# Side-chain replacements in a nanobody against a response regulator receiver

The target was a response regulator receiver from Rhodomicrobium: MVEQRALAGARVLIVEDDALSAHVAQEMLAELGCSVTGVAASVDQALHEINNEKQLDCVMLDVRLGRELSSDIATYLLQQNLPFIICSGYDIKLPGMNIPVVDKPYTVAALAQALSLAMTQKAL

The starting binder was a nanobody: QLQLVESGGGLVQAGGSLRLSCTASGSTYSMGWFRQGPGKEREFVAVILGSGGSTYYVDSVKGRFTISRDNAKNTLYLQMNSLKSEDTAVYYCAANGPGQFQRTYWGKGTRVTVSS

Residues are numbered sequentially along each chain, without an antibody numbering scheme. Nothing here was measured; every structure and outcome is a computed prediction.

The site centred on a target helix bearing hydrophobic Ala19, Leu20 and Val24, polar Ser21 and His23, and acidic Glu27 and Glu31. Asp17 and Asp18 lay just before it, and neighbouring loops supplied Arg64, Gly89, Tyr90, Lys104 and Pro105. A script chose each round's replacements and applied them to the working design, the best binder so far.

## Round 1: Arg103→Met and Thr104→Asp

In the starting binder, Arg103 only grazed target Asp18, while Thr104 hydrogen-bonded to it through both backbone and side chain. With both replaced, predicted binding was weaker, and the start remained the working design.

The variant could not be placed reliably, so no contacts were available to explain the loss. Removing a positive charge and adding a negative one beside an acidic loop may have been unfavourable.

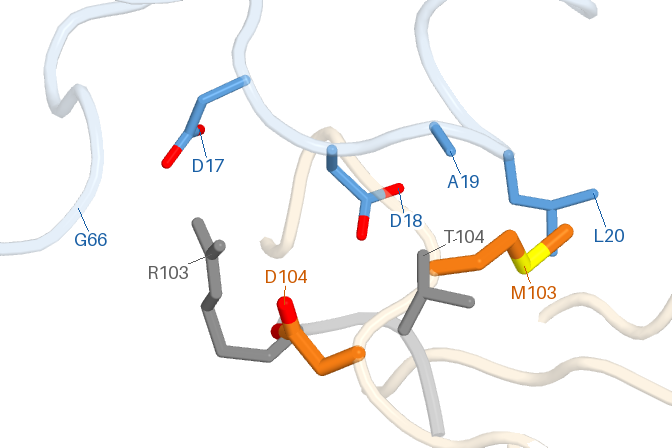
Arg103→Met and Thr104→Asp laid onto the earlier pose, with old side chains gray, new ones orange, and target Asp17, Asp18, Ala19, Leu20 and Gly66 blue. The close-ups each come from a single predicted structure, whose polar contacts are dashed; the description keeps to bonds found in a majority of the models.

## Round 2: Thr104→Asp

Here Thr104, the hydrogen-bond partner of target Asp18, became aspartate on its own. Predicted affinity rose sharply, and this became the working design.

Asp104 kept the backbone bond to target Asp18 and added hydrogen bonds to the backbone of Ala19, Leu20 and Ser21 and to the Ser21 side chain. The first turn of a helix exposes amide groups that suit a carboxylate, and this capping probably outweighed the nearby like charge of Asp18. Binder Phe34 and Trp106 also gained contact with target Ala19, and binder Ala94 with Leu20, although Phe101 left target Arg64. The comparison also showed that Arg103→Met had been the costly part of round 1.

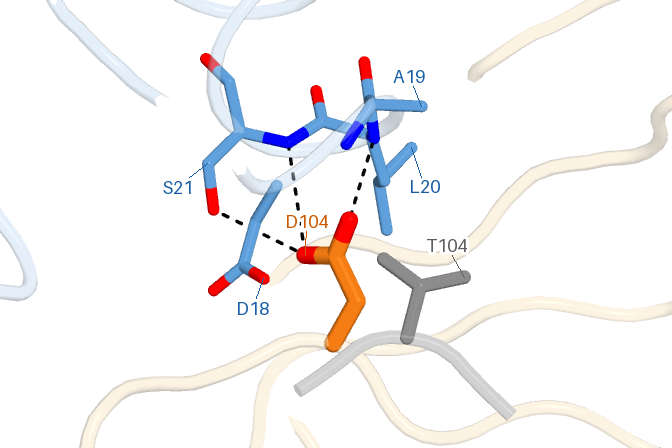
Thr104→Asp with target Asp18, Ala19, Leu20 and Ser21.

## Round 3: Gly32→Phe and Val47→Gln

Both binder residues faced target Leu20, with Val47 packed against it and Gly32 just within reach. The double replacement was far less likely to bind, by the model, and was dropped.

No dependable pose emerged. A phenyl ring may not have fitted where glycine had been, and glutamine would have put a polar group against a hydrophobic surface; either could have been responsible.

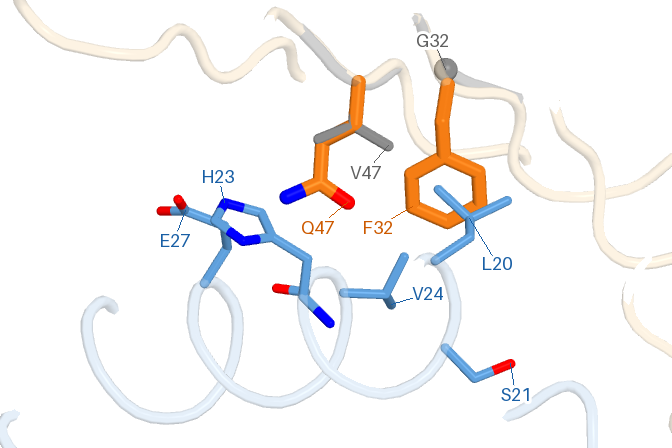
Gly32→Phe and Val47→Gln overlaid on the earlier pose, near target Leu20, His23, Val24 and Glu27.

## Round 4: Leu49→Val and Asp104→Asn

Binder Leu49 rested on target Val24, and Asp104 capped the helix. Predicted binding became much weaker, so both original residues stayed.

The model could not settle on a complex. Valine has less reach than leucine, and asparagine keeps the shape of aspartate but loses the charge that probably suited the helix end. Their effects could not be separated.

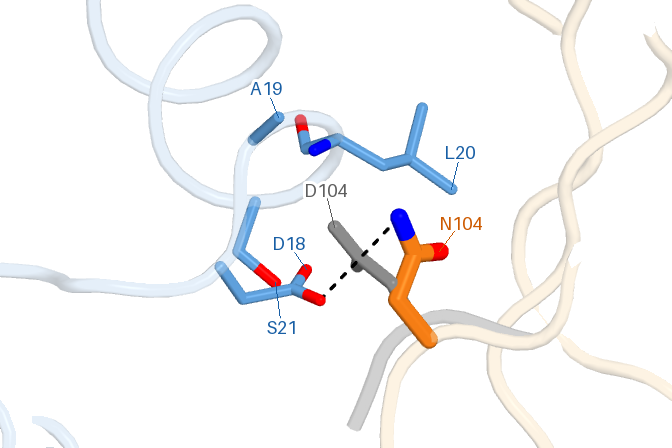
Asp104→Asn beside target Asp18 through Ser21.

## Round 5: Phe101→His

Binder Phe101 had no persistent target contact in the working design. With histidine there, predicted affinity was essentially unchanged, and phenylalanine was retained.

His101 found no steady partner either, which probably explained the indifference.

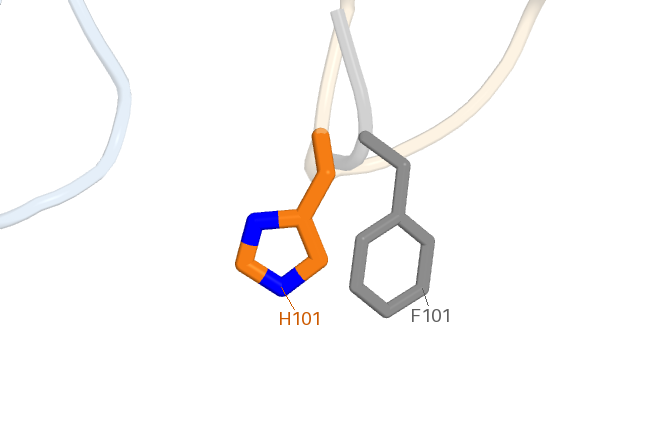
Phe101→His, with no target residue close enough to be drawn.

## Round 6: Tyr29→Met and Asn96→Asp

Binder Tyr29 lay against target Pro105, and binder Asn96 was hydrogen-bonded to target Ser21. Predicted affinity fell steeply, and the pair was discarded.

With no trustworthy pose, the cause remained uncertain. Asp96 would have brought another negative charge near binder Asp104 and target Asp18, while methionine gave up an aromatic face of the kind that packs well on proline.

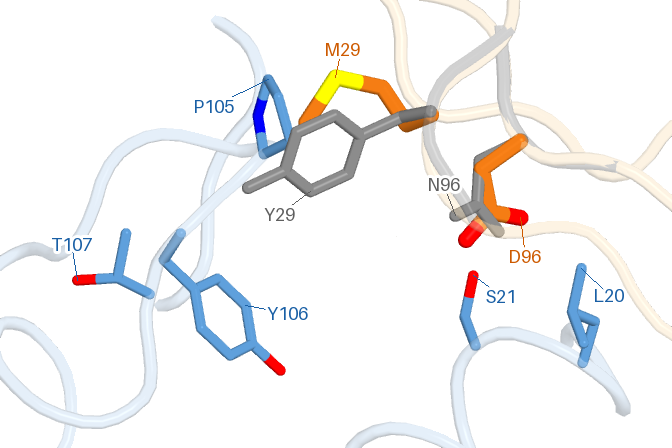
Tyr29→Met and Asn96→Asp on the earlier pose, with target Leu20, Ser21, Pro105, Tyr106 and Thr107.

## Round 7: Ser30→Val

Binder Ser30 made only glancing contact with target Leu20 and Val24. The modelled interface deteriorated badly with valine, which was not kept.

Val30 did pack against Leu20, but the binder shifted, pulling its Phe34 off target Ala19 and its Ala94 off Leu20. A side chain branched so close to the backbone probably acted as a wedge, gaining local contact at the expense of the wider fit.

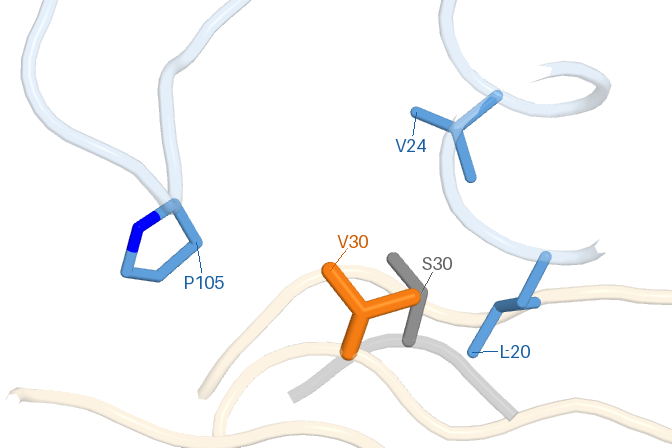
Ser30→Val with target Leu20, Val24 and Pro105.

## Round 8: Ser30→Asn and Gln102→Phe

Binder Ser30 sat at the fringe of target Leu20 and Val24, and binder Gln102 leaned on target Lys104. Predicted binding was stronger, and both replacements entered the working design.

Asn30 packed against Val24, while Phe102 covered Pro105 as well as Lys104. An aromatic ring suits a surface made of proline and the aliphatic stem of lysine, and asparagine offers extra reach while branching farther out than valine. Either or both could have supplied the gain.

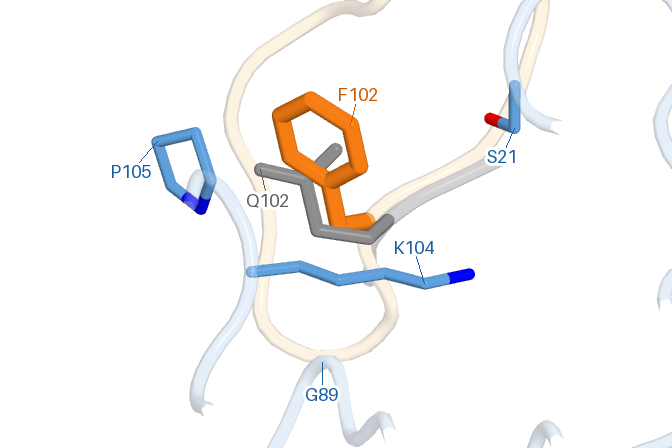
Gln102→Phe with target Ser21, Gly89, Lys104 and Pro105.

## Round 9: Asn30→Ser and Phe102→Arg

Binder Asn30 was touching target Val24, and Phe102 spanned target Lys104 and Pro105. By the model, replacing them made binding far less likely, and the working design stood.

Ser30 again hardly reached the helix. Arg102 contacted target Gly89 and Lys104 and hydrogen-bonded to the Lys104 backbone, but lost Pro105. The added bond apparently could not repay the packing surrendered at the two positions.

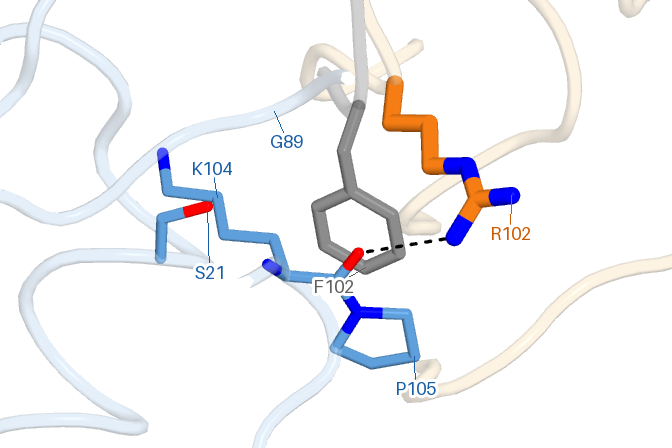
Phe102→Arg among target Ser21, Gly89, Lys104 and Pro105.

## Round 10: Tyr56→Asn

Binder Tyr56 lay along target Glu27 and hydrogen-bonded to Glu31. Predicted binding stayed about the same with asparagine, so tyrosine remained.

Asn56 lost Glu31 but both touched and hydrogen-bonded to Glu27. Elsewhere, binder Phe34 gained target His23, and binder Arg103 no longer sat close to the like charge of target Arg64. These changes seem to have been an even trade.

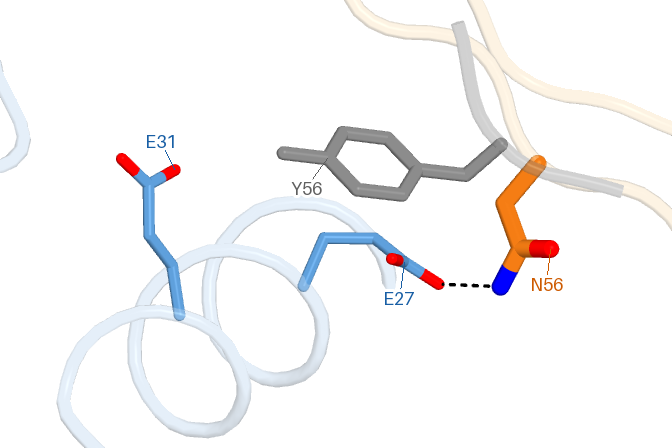
Tyr56→Asn with target Glu27 and Glu31.

## Round 11: Phe102→Arg and Asp104→Thr

The binder's Phe102 ring covered target Lys104 and Pro105, while its Asp104 held the first turn of the helix. Predicted affinity fell, and neither replacement was carried forward.

Arg102 again bonded to the Lys104 backbone and missed Pro105. Thr104 bonded to target Asp18 and the Leu20 backbone but not to Ala19 or Ser21, and the packing by binder Phe34 on Ala19 and Ala94 on Leu20 disappeared. Binder Asn30 moved from Val24 to Leu20, and Asn96 gained contacts with Asp18 and Leu20, perhaps cushioning the loss.

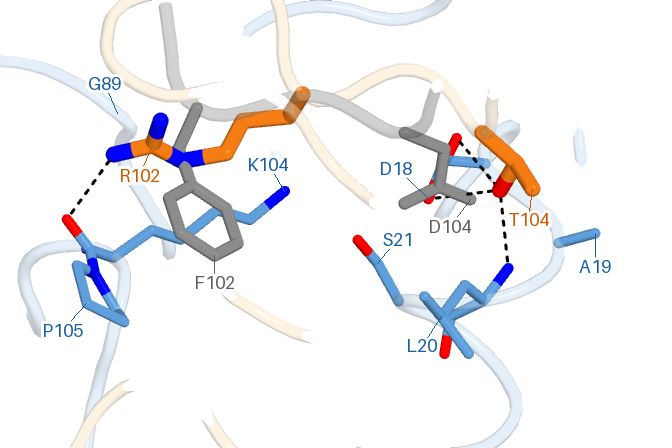
Phe102→Arg and Asp104→Thr with target Asp18 through Ser21, Gly89, Lys104 and Pro105.

## Round 12: Tyr29→Asp

The ring of binder Tyr29 rested on target Pro105. Aspartate gave weaker predicted binding and was set aside.

Asp29 still touched Pro105, so the contacts alone did not explain the result. A small charged group was plausibly a poorer partner for proline than a broad ring.

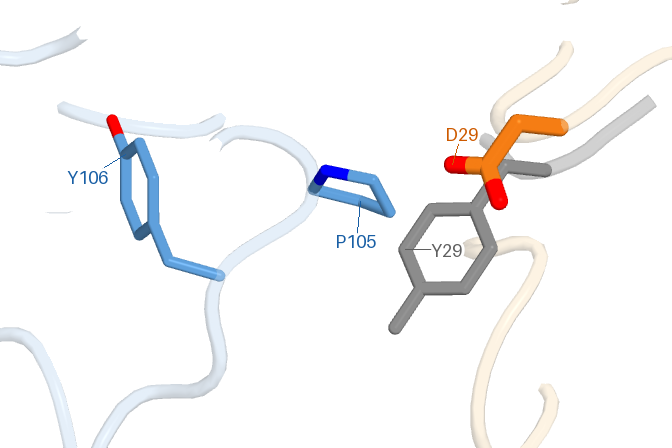
Tyr29→Asp beside target Pro105 and Tyr106.

## Round 13: Gln100→Leu and Asp104→Tyr

Binder Gln100 brushed target Gly89 and Tyr90, and Asp104 was bonded to the helix end. The variant was much less likely to bind, by the model, and the working design was unchanged.

It had no convincing pose. Tyrosine was the likelier culprit, since a bulky neutral ring could hardly reproduce a compact carboxylate cap, though Leu100 was not tested alone.

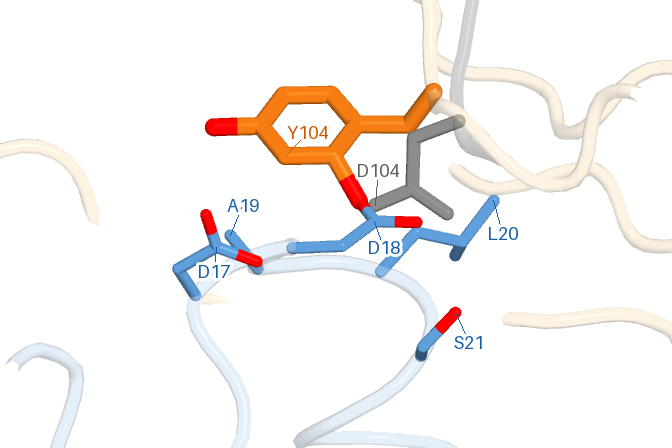
Asp104→Tyr with target Asp17 through Ser21.

## Round 14: Gly99→Thr and Asp104→Val

Binder Gly99 just reached target Gly89, whereas Asp104 engaged target Asp18 through Ser21. A large fall in predicted affinity followed, and both replacements were rejected.

The binder's placement was again unresolved. Valine's side chain cannot accept hydrogen bonds, so the cap was presumably lost, and threonine may also have restricted the loop.

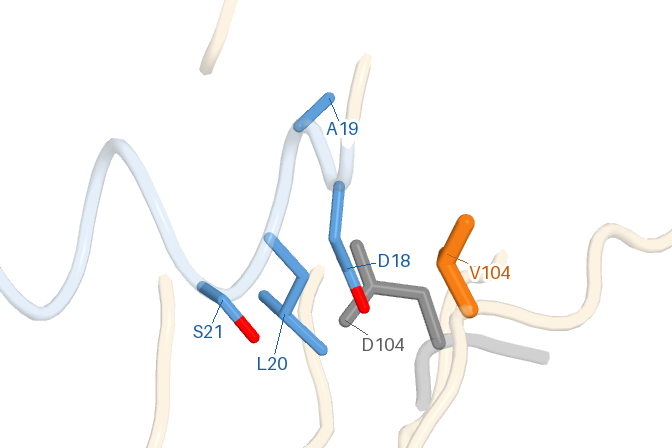
Asp104→Val with target Asp18, Ala19, Leu20 and Ser21.

## Round 15: Gly99→Leu and Gln100→Thr

Both binder loop residues lightly touched target Gly89, and Gln100 also skimmed Tyr90. The modelled interface deteriorated, so the loop was left as it was.

Leu99 made no lasting contact, Thr100 only grazed Gly89, and binder Arg103 was no longer near target Arg64. These changes did not explain the loss well; the loop may have depended on glycine's conformational freedom.

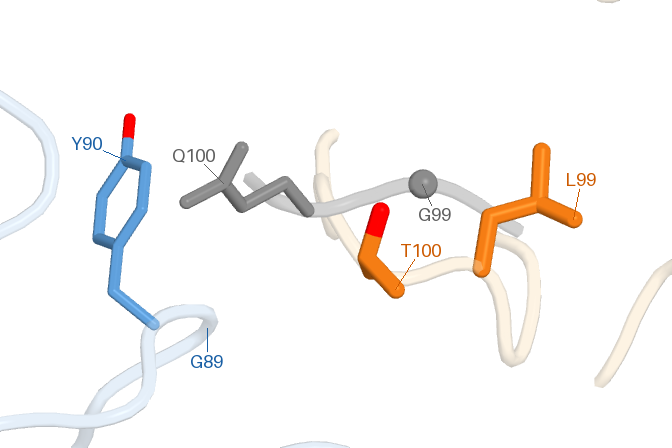
Gly99→Leu and Gln100→Thr near target Gly89 and Tyr90.

## Round 16: Phe102→Leu and Asp104→Tyr

Binder Phe102 lay across target Lys104 and Pro105, with Asp104 nearby on the helix end. Predicted binding was far weaker after their replacement, and the variant went no further.

No reliable complex was obtained. The outcome matched round 13, pointing to the shared Tyr104, although losing the ring at 102 may have contributed.

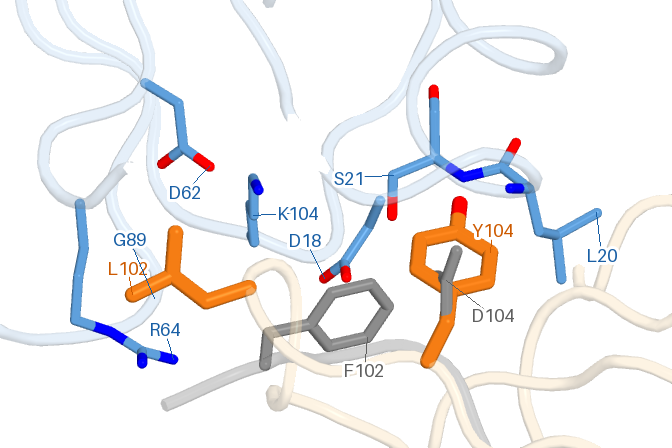
Phe102→Leu and Asp104→Tyr laid onto the earlier pose, near target Asp18, Leu20, Ser21, Arg64 and Lys104.

## Round 17: Ala94→Phe and Gln100→Met

The methyl group of binder Ala94 met target Leu20, while Gln100 lay at the margin of target Gly89 and Tyr90. Predicted affinity dropped heavily, and neither change was adopted.

The model gave no firm pose. Crowding by a phenyl ring where a methyl already reached the target seemed the simplest explanation, but Met100 could not be excluded.

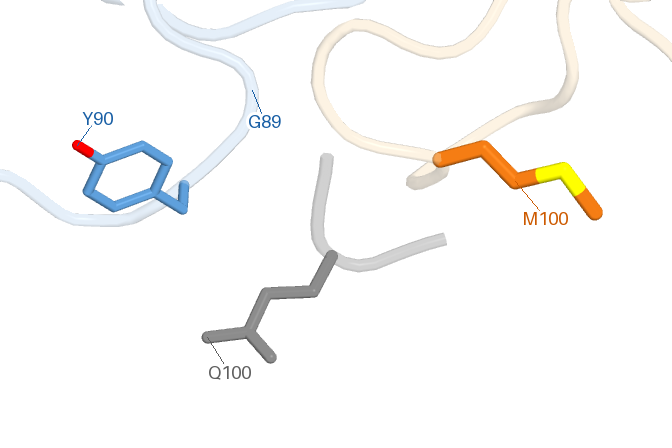
Gln100→Met overlaid on the earlier pose, with target Gly89 and Tyr90.

## Round 18: Phe101→His and Phe102→Tyr

In this working design, binder Phe101 contacted target Arg64 and Tyr90, and Phe102 contacted target Lys104 and Pro105. The modelled interface improved, and the variant became the working design.

His101 kept only Tyr90, while Tyr102 preserved the packing on both its partners. Binder Arg103 was no longer close to target Arg64, possibly easing repulsion, but that had also happened without a net gain in rounds 10 and 15. His101 had been neutral in round 5, which hinted at a role for Tyr102, although the different background left the credit unresolved.

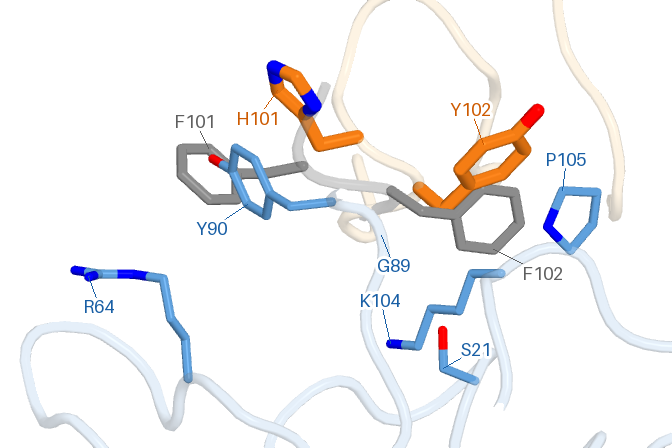
Phe101→His and Phe102→Tyr with target Arg64, Tyr90, Lys104 and Pro105.

## Round 19: Tyr56→Leu and Asp104→Asn

Binder Tyr56 engaged target Glu27 and Glu31, and Asp104 capped the helix. Predicted binding was much weaker, and the working design was kept.

Leu56 still touched Glu27 but lost the bond to Glu31. Asn104 contacted only target Asp18, abandoning the helix end. Binder Val47, Asn96 and His101 lost target Leu20, Ser21 and Tyr90 respectively, while Phe34 and Leu49 gained contacts farther along the helix. Since round 10 had tolerated losing the Glu31 bond, the missing cap was the more probable cause.

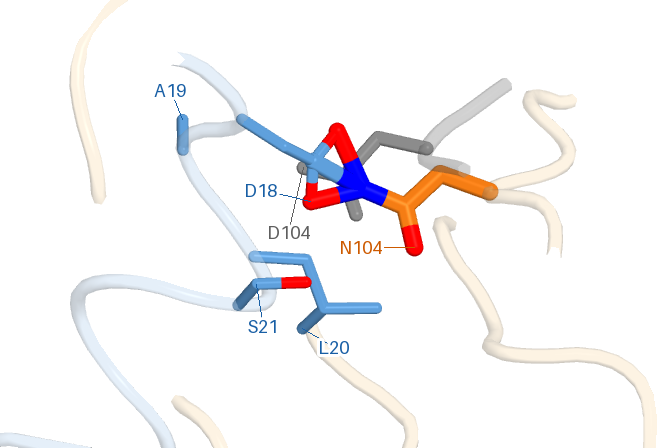
Asp104→Asn with target Asp18, Ala19, Leu20 and Ser21.

## The best design and what the target favoured

The round 18 design ranked highest, with far stronger predicted binding than the start. It carried Ser30→Asn, Phe101→His, Gln102→Tyr and Thr104→Asp.

Its sequence was: QLQLVESGGGLVQAGGSLRLSCTASGSTYNMGWFRQGPGKEREFVAVILGSGGSTYYVDSVKGRFTISRDNAKNTLYLQMNSLKSEDTAVYYCAANGPGQHYRDYWGKGTRVTVSS

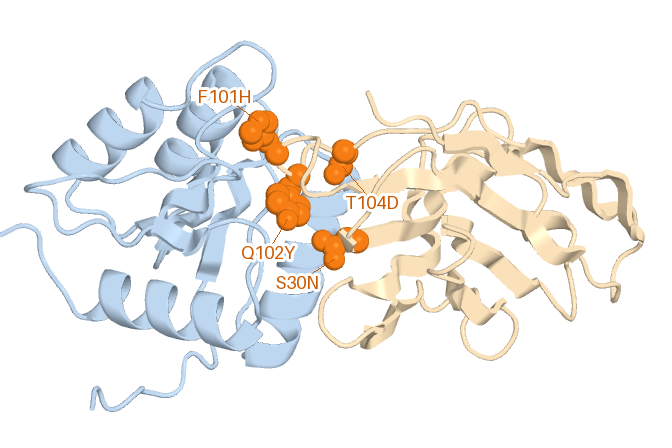
The whole final complex, with the target pale blue, the binder pale orange and side chains that differ from the start as orange spheres.

Above all, the predictions favoured aspartate at binder position 104, capping the target helix at Ala19 to Ser21. Variants that exchanged it for asparagine, threonine, valine or tyrosine all fared worse, though each carried a second replacement. Next to it they favoured Arg103, which formed salt bridges with target Asp17 and Asp18 in the final model.

Along the helix, the modelled interface rested on hydrophobic binder residues: Phe34, Val47 and Ala94 around target Leu20, Trp106 on Ala19, Phe44 on His23 and Leu49 on Val24. Binder Asn30 added packing on Val24, and Asn96 a hydrogen bond to Ser21. Aromatic rings at binder positions 29 and 102 were favoured against target Pro105, whereas position 56 tolerated asparagine and 101 tolerated histidine.

The predictions argued against valine at binder position 30, aspartate at 29 and methionine at 103. Less certainly, because the replacements came in pairs, they also argued against arginine at 102, an extra acid at 96, and bulky side chains in place of Gly32, Ala94 or Gly99.